Mutating a nanobody against ribosomal protein S18-alanine N-acetyltransferase

The target is ribosomal protein S18-alanine N-acetyltransferase from Lactobacillaceae: MLKKFRKWYHNLFLKSNQVFREQQIAVKNHIVEIKDAKYFIGKAMVTDIPELLKIEKSVYDGQTPWNYTTMLKELKREQDRLYLVIRYHDQLVAFIGCAMFDTKRECHITNLAVQKEFQHRGLAYYLMTVIIKKARLINYDQITLEVRSSNYRAQHLYSDLGFYRTGIKNNYYVDNQEDAIDMALDISEMDSRPNNYGL

The starting nanobody, numbered sequentially: QVQLVESGGGLVQAGGSLRLSCAASGYTFSRYAMGWFRQAPGKEREGVAAMNLYNGATLYADSVKGRFTISRDKGKNTVYLQMDSLKPEDTATYYCAAIEDLNDGTFKIHWGQGTQVTVSS

Predicted structure:
Amino acid sequence: MLKKFRKWYHNLFLKSNQVFREQQIAVKNHIVEIKDAKYFIGKAMVTDIPELLKIEKSVYDGQTPWNYTTMLKELKREQDRLYLVIRYHDQLVAFIGCAMFDTKRECHITNLAVQKEFQHRGLAYYLMTVIIKKARLINYDQITLEVRSSNYRAQHLYSDLGFYRTGIKNNYYVDNQEDAIDMALDISEMDSRPNNYGL
Amino acid sequence: QVQLVESGGGLVQAGGSLRLSCAASGYTFSRYAMGWFRQAPGKEREGVAAMNLYNGATLYADSVKGRFTISRDKGKNTVYLQMDSLKPEDTATYYCAAIEDLNDGTFKIHWGQGTQVTVSS
Repeated sequence: MLKKFRKWYHNLFLKSNQVFREQQIAVKNHIVEIKDAKYFIGKAMVTDIPELLKIEKSVYDGQTPWNYTTMLKELKREQDRLYLVIRYHDQLVAFIGCAMFDTKRECHITNLAVQKEFQHRGLAYYLMTVIIKKARLINYDQITLEVRSSNYRAQHLYSDLGFYRTGIKNNYYVDNQEDAIDMALDISEMDSRPNNYGL
Repeated sequence: QVQLVESGGGLVQAGGSLRLSCAASGYTFSRYAMGWFRQAPGKEREGVAAMNLYNGATLYADSVKGRFTISRDKGKNTVYLQMDSLKPEDTATYYCAAIEDLNDGTFKIHWGQGTQVTVSS
């Protein structure tokens, strides 16, 4: 009985869940209106890396926390990474990335950056809502992130989305030895979704 | 404790149809499958059909593929097995099963009490 079912278990759970996750985290290119302006949303491509580094350099005062090689590795991990870009016309103006840890049922925001001239237009909020939706669709329990202790604007944004502080990592950021605030959003609705099984 | 209530078994002539149902209660799991196993006298219990309730994927034994269809009520923990073109070889006790993915590569099966399906010539 159980020997024959082990192949069924593998196909019924392991393979099918992996295929489902890959399908659910896929993002079709689309146009969206955010605060009376239209933007293009799509999956980040390897050819976008120079523009992604340019946004990082602009946002982090000439520093790029990730270099070309790191971004390339992240973008190639399509199975457990999701990176999205926003373009205004043809200009790349924002991006978000996350790592999906299926065994922990946790989505970790790895990067969120908005070009300086496009900040305060709701782009970061929108990108976060897309990730939250995707994490719920693959039935994860939490979204997690780190944010600089001095970045009150980002902390406020995350709090408005329902994130709460879970801890502090001392001297986390190498450039200035700044502390990181750990934040999490609970997205598990097992008790509030009596039929999670009916996706 | 999960509880499974099966119904729909009975006696039917070869070529006929039956519809089994299984309602699950007490479930709080996010990654779960439901389906049927069957056991004929003197034989090992074998898988018939199952559905991953998390993602909707289905799996069938080769012997029933194309004749049996597993389905569910949307938003409920009830699954159905439509059994068409029944053969005497389908005669067995049919057990509803709820298969819990323990998220470490292992699983737990919760069994119903079984319902008899008899297909006469």

All structures and binding outcomes here are computed predictions, not measurements.

1. Binder Tyr54 lies against target Asn17, Phe20, Ile138 and Asn139, hydrogen-bonding to Ile138's backbone. Binder Asp101 hydrogen-bonds to target Tyr9 and touches Phe13. Would tyrosine 54 to histidine and aspartate 101 to leucine tighten or loosen the grip? Prediction: Loosen it. No reliable pose emerges. Leucine cannot keep the Tyr9 bond, though either mutation could be responsible.

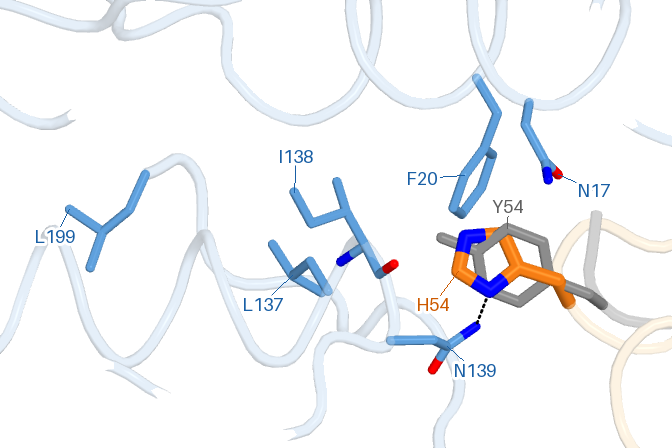
Tyrosine 54 to histidine near target Phe20 and Ile138, with the old side chain gray, the new orange and target residues blue. Each close-up shows one of several predicted models, with close polar atoms joined by dashes; the text follows the consensus of the predictions, so the two can differ.

2. Binder Phe107 rests on target Phe5 and Tyr9. What happens to binding with tyrosine 54 to phenylalanine and phenylalanine 107 to tyrosine? Prediction: It probably improves, and this design becomes the parent. Both rings keep most of their packing, but hydrogen bonds to target Ile138 and Asn139 disappear, so the contacts leave the gain unexplained.

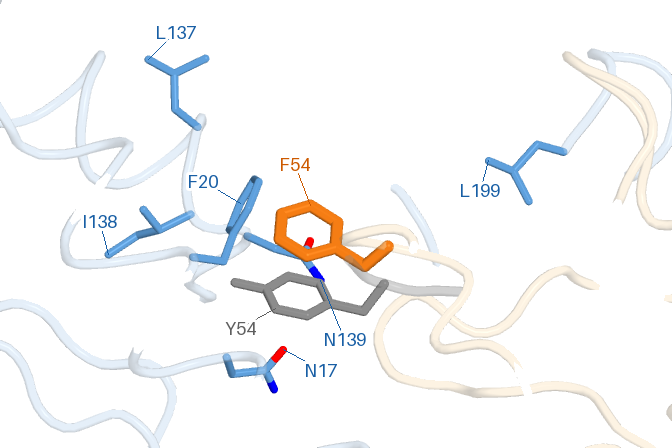
Tyrosine 54 to phenylalanine near target Phe20, Ile138 and Asn139.

3. Binder Ser30 touches target Asn139 and Met190, while binder Asp101 now also forms a salt bridge with target Arg105. How would binding shift with serine 30 to aspartate and aspartate 101 to lysine? Prediction: It would likely weaken greatly. The binder finds no clear placement, perhaps because lysine turns attraction to Arg105 into repulsion.

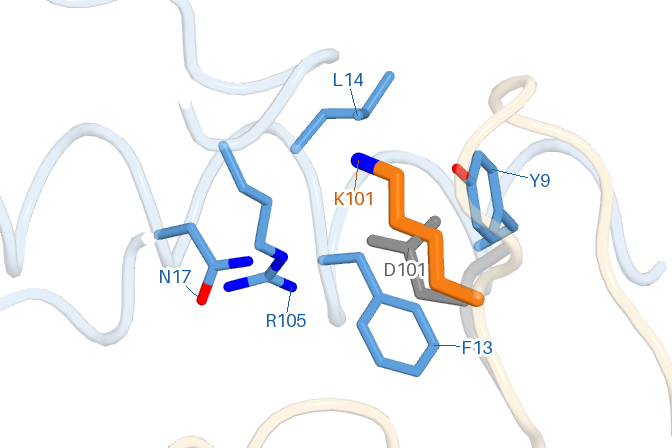
Aspartate 101 to lysine on the parent's pose, near target Tyr9 and Arg105.

4. Binder Arg31 pairs with target Asp141 but lies against the like-charged Arg105. Binder Asn52 hydrogen-bonds to target Leu12, Ser16 and Asn17, and binder Ala57 grazes the first two. Good or bad for binding: arginine 31 to phenylalanine, asparagine 52 to phenylalanine and alanine 57 to threonine? Prediction: Very bad. No convincing complex forms, plausibly because the rings cannot replace those polar links.

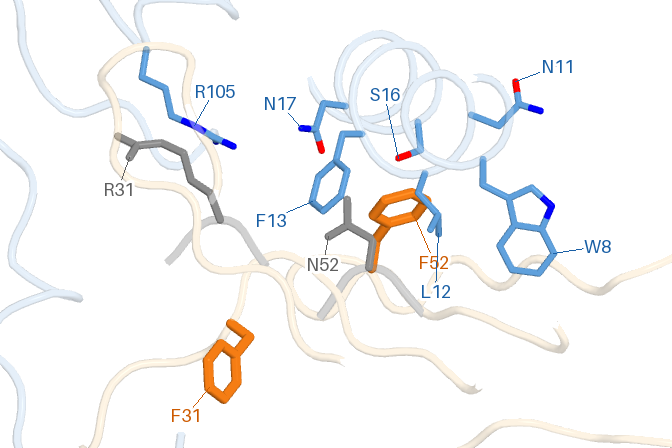
Arginine 31 and asparagine 52 to phenylalanine on the parent's pose, near target Ser16, Asn17 and Arg105.

5. Binder Leu59 sits against target Trp8 and Asn11. After arginine 31 to tryptophan and leucine 59 to valine, how well does the nanobody bind? Prediction: Probably far less well. Its pose is uncertain. Tryptophan cannot form the salt bridge to target Asp141, and the shorter valine may fall short of Trp8.

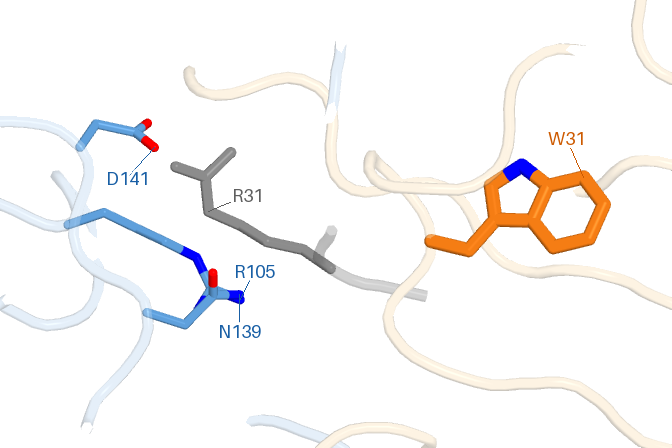
Arginine 31 to tryptophan on the parent's pose, near target Arg105 and Asp141.

6. Binder Ser30 bonds through its backbone to target Asn139, and binder Phe54 covers target Phe20, Ile138 and Asn139. Is serine 30 to tyrosine with phenylalanine 54 to glycine affinity-enhancing, affinity-reducing or affinity-neutral? Prediction: Affinity-enhancing, giving a new parent. Tyr30 lies along target Arg105 and Asn139 and hydrogen-bonds to Asp141 and Ser188, while Gly54's backbone bonds to Asn139. These contacts may outweigh the lost ring.

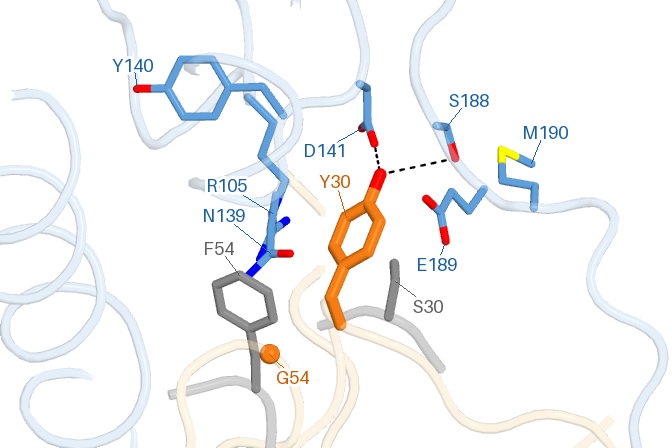
Serine 30 to tyrosine and phenylalanine 54 to glycine near target Arg105, Asn139 and Asp141.

7. Binder Asn103 hydrogen-bonds to target Asp141, and binder Thr106 brushes target Tyr9. Would asparagine 103 to glycine and threonine 106 to asparagine tighten or loosen the grip? Prediction: Neither, likely, so the parent stays. Both new residues make only glancing contact. A new backbone bond between binder Asp104 and target Thr103 may offset the lost one.

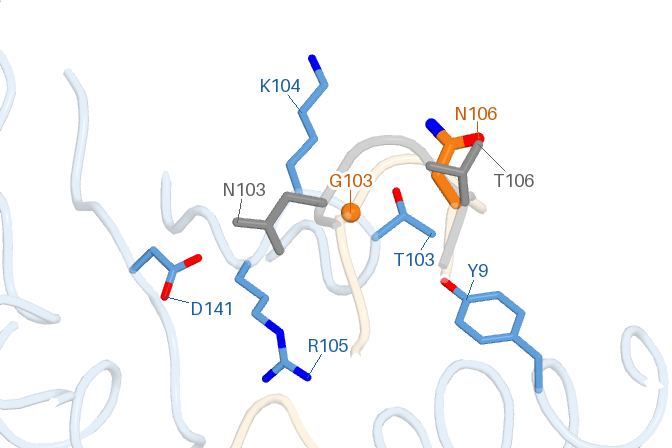
Asparagine 103 to glycine and threonine 106 to asparagine near target Tyr9, Thr103 and Asp141.

8. Binder Asn55 hydrogen-bonds to target Ser16 and Asn17 and touches Phe20. Binder Tyr107 meets target Phe5 and Tyr9. What happens to binding with asparagine 55 to serine and tyrosine 107 to tryptophan? Prediction: It probably deteriorates sharply. No dependable pose results. Serine may be too short for those bonds, or tryptophan too bulky for the target helix.

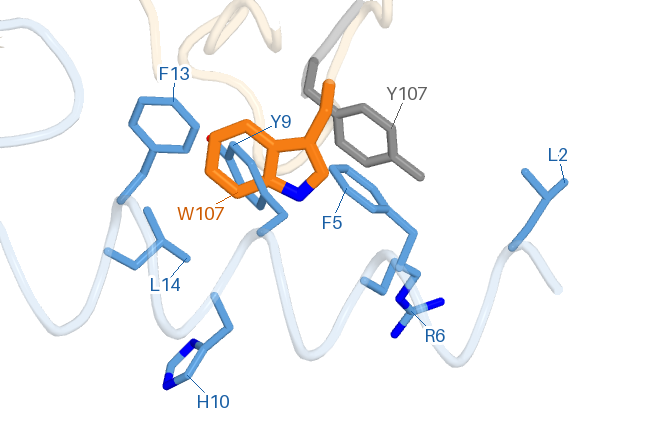
Tyrosine 107 to tryptophan on the parent's pose, near target Phe5, Arg6 and Tyr9.

9. Binder Ile99 nestles against target Phe5 and Phe13, and binder Asn103 still bonds to target Asp141. How would binding shift with isoleucine 99 to leucine and asparagine 103 to tyrosine? Prediction: It would likely weaken greatly. The placement is unclear. Since design 7 tolerates losing the Asp141 bond, tyrosine's bulk or leucine's different branching seems a likelier cause.

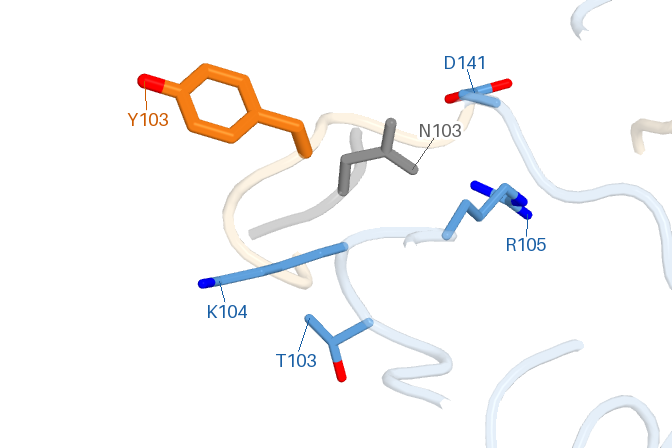
Asparagine 103 to tyrosine on the parent's pose, near target Thr103 and Asp141.

10. Binder Gly26 has no lasting contact, while binder Tyr30 and Arg31 both engage target Arg105 and Asp141. Good or bad for binding: glycine 26 to lysine, tyrosine 30 to phenylalanine and arginine 31 to aspartate? Prediction: Very bad. No trustworthy pose appears. Asp141 would lose two partners and face a like charge, which may explain the drop.

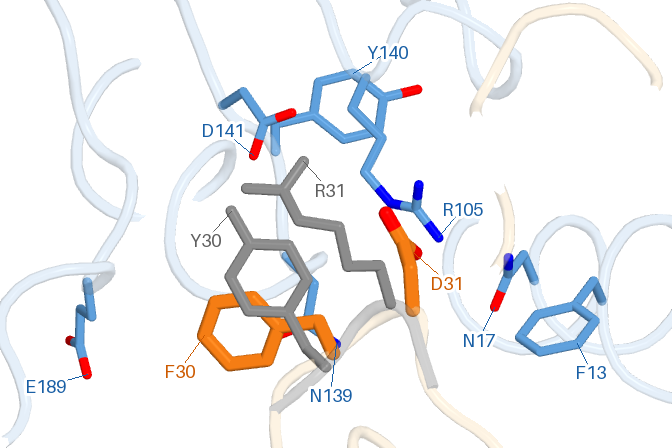
Tyrosine 30 to phenylalanine and arginine 31 to aspartate on the parent's pose, near target Arg105 and Asp141.

11. Binder Asp104 only skims target Thr103. After asparagine 103 to glycine, removing a bond to target Asp141, and aspartate 104 to leucine, how well does the nanobody bind? Prediction: Probably about as well as before, and the parent stays. Leu104 bonds backbone to backbone with Thr103, suggesting the same trade as in design 7.

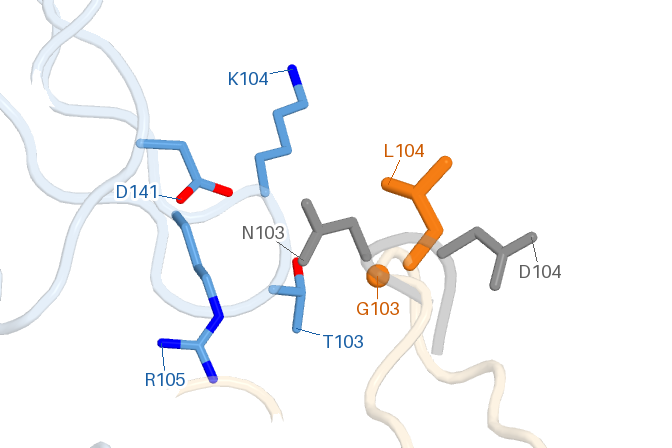
Asparagine 103 to glycine and aspartate 104 to leucine near target Thr103, Lys104 and Asp141.

12. Binder Met34 makes no consistent contact, and binder Asp104 and Thr106 touch the target only lightly. Are methionine 34 to isoleucine, aspartate 104 to leucine and threonine 106 to asparagine together affinity-enhancing, affinity-reducing or affinity-neutral? Prediction: Affinity-enhancing, and all three carry forward. Binder Leu104 bonds to target Thr103's backbone and leans on Lys104. Binder Gly105 and Tyr107 gain hydrogen bonds to target Arg6, and Tyr107 another to target Leu2, while binder Asn52 and Asn103 each lose one. The loop may sit better, but no single mutation can take the credit.

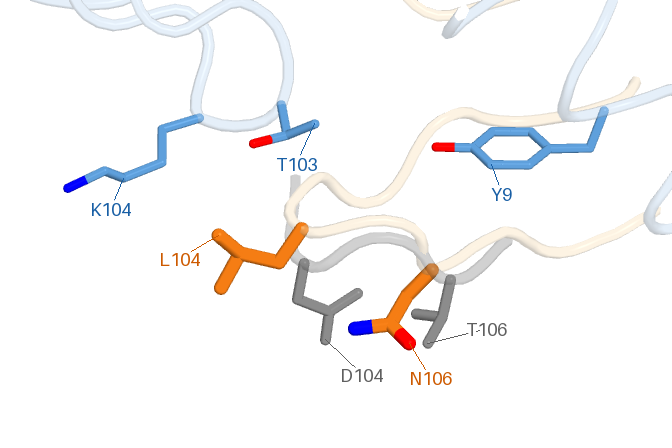
Aspartate 104 to leucine and threonine 106 to asparagine near target Tyr9, Thr103 and Lys104.

13. Binder Tyr30 holds target Arg105, Asn139 and Asp141, and binder Ala33 fits against target Leu12 and Phe13. Would tyrosine 30 to serine and alanine 33 to proline tighten or loosen the grip? Prediction: Loosen it greatly. The pose is unresolved. Serine gives up the ring's contacts, but earlier parents manage with it, so backbone strain from proline may contribute.

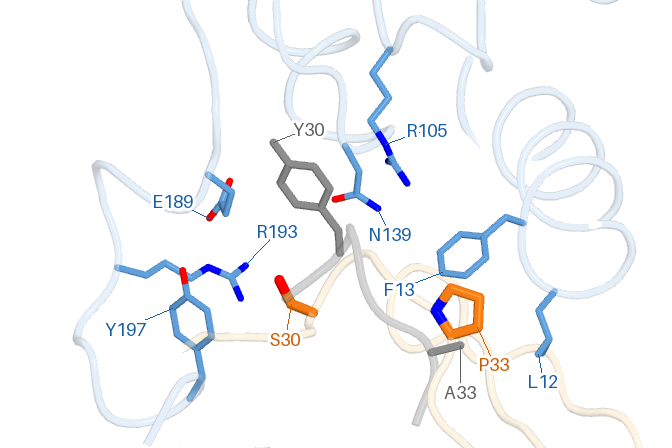
Tyrosine 30 to serine and alanine 33 to proline on the parent's pose, near target Leu12, Phe13 and Arg105.

14. Binder Tyr30 retains those contacts, and binder Asn55 still bonds to target Ser16 and Asn17. What happens to binding with tyrosine 30 to glycine and asparagine 55 to serine? Prediction: It probably deteriorates sharply. No reliable arrangement emerges, perhaps because two anchors shrink at once.

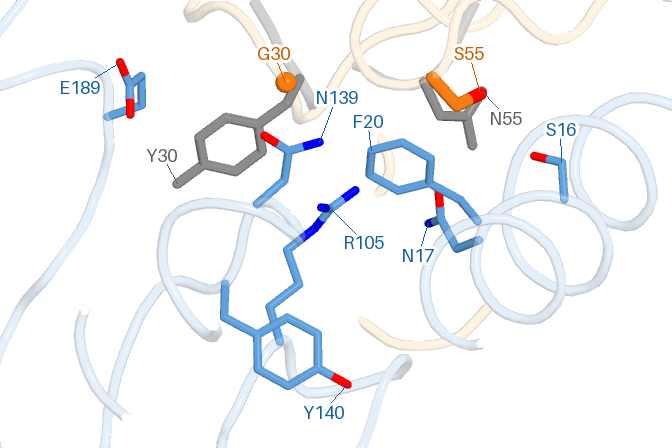
Tyrosine 30 to glycine and asparagine 55 to serine on the parent's pose, near target Ser16, Asn17 and Arg105.

15. Binder Phe29 rests on target Tyr197, and binder Gly54 bonds to target Asn139. How would binding shift with phenylalanine 29 to methionine and glycine 54 to histidine? Prediction: It would likely weaken greatly. His54 touches target Phe20 and Asn139 and bonds to Leu137's backbone, but Met29 holds nothing steadily and binder Tyr30 releases target Arg105. Those losses may outweigh the gains.

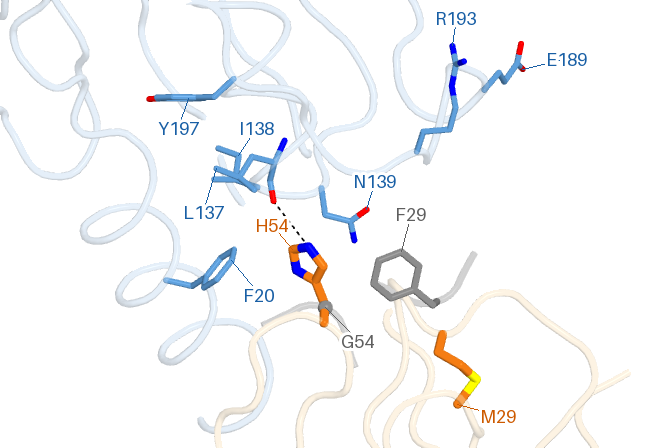
Phenylalanine 29 to methionine and glycine 54 to histidine near target Phe20, Asn139 and Tyr197.

Design 12 is the best overall, combining mutations from designs 2, 6 and 12. It is predicted to bind far better than the start, with moderate confidence in its interface: QVQLVESGGGLVQAGGSLRLSCAASGYTFYRYAIGWFRQAPGKEREGVAAMNLGNGATLYADSVKGRFTISRDKGKNTVYLQMDSLKPEDTATYYCAAIEDLNLGNYKIHWGQGTQVTVSS

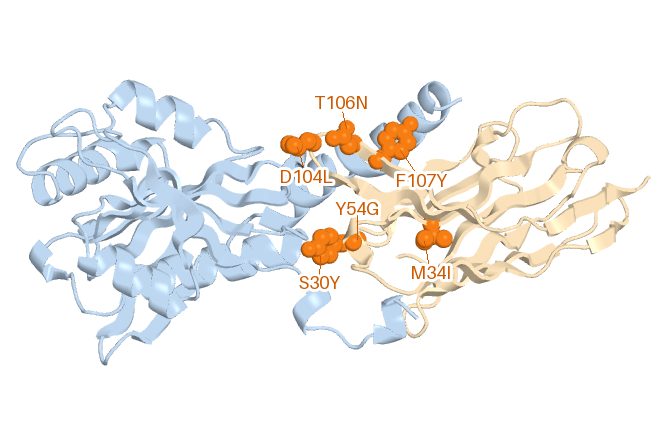
The final complex, with the target pale blue, the binder pale orange and side chains changed from the start as orange spheres.

What does this target want? The predictions favor hydrophobic cover for target Phe5, Trp8, Tyr9, Leu12 and Phe13, supplied by binder Ala33, Phe37, Ala50, Leu59, Ile99 and Tyr107. Around that patch they favor matched polar groups: binder Asn52 and Asn55 for target Ser16 and Asn17, acidic binder Asp101 for target Tyr9 and Arg105, and binder Tyr30 and basic Arg31 for target Asp141. The best model also keeps aromatic binder Phe29 against target Tyr197, a small Gly54, and Leu104 beside target Lys104.

The predictions disfavor removing or reversing the charges at binder positions 31 and 101, shortening 55 or 59, adding bulky rings at 52 or 103, and placing proline at 33, histidine at 54 or tryptophan at 107. Each appears only alongside other mutations, so these cautions remain inferences.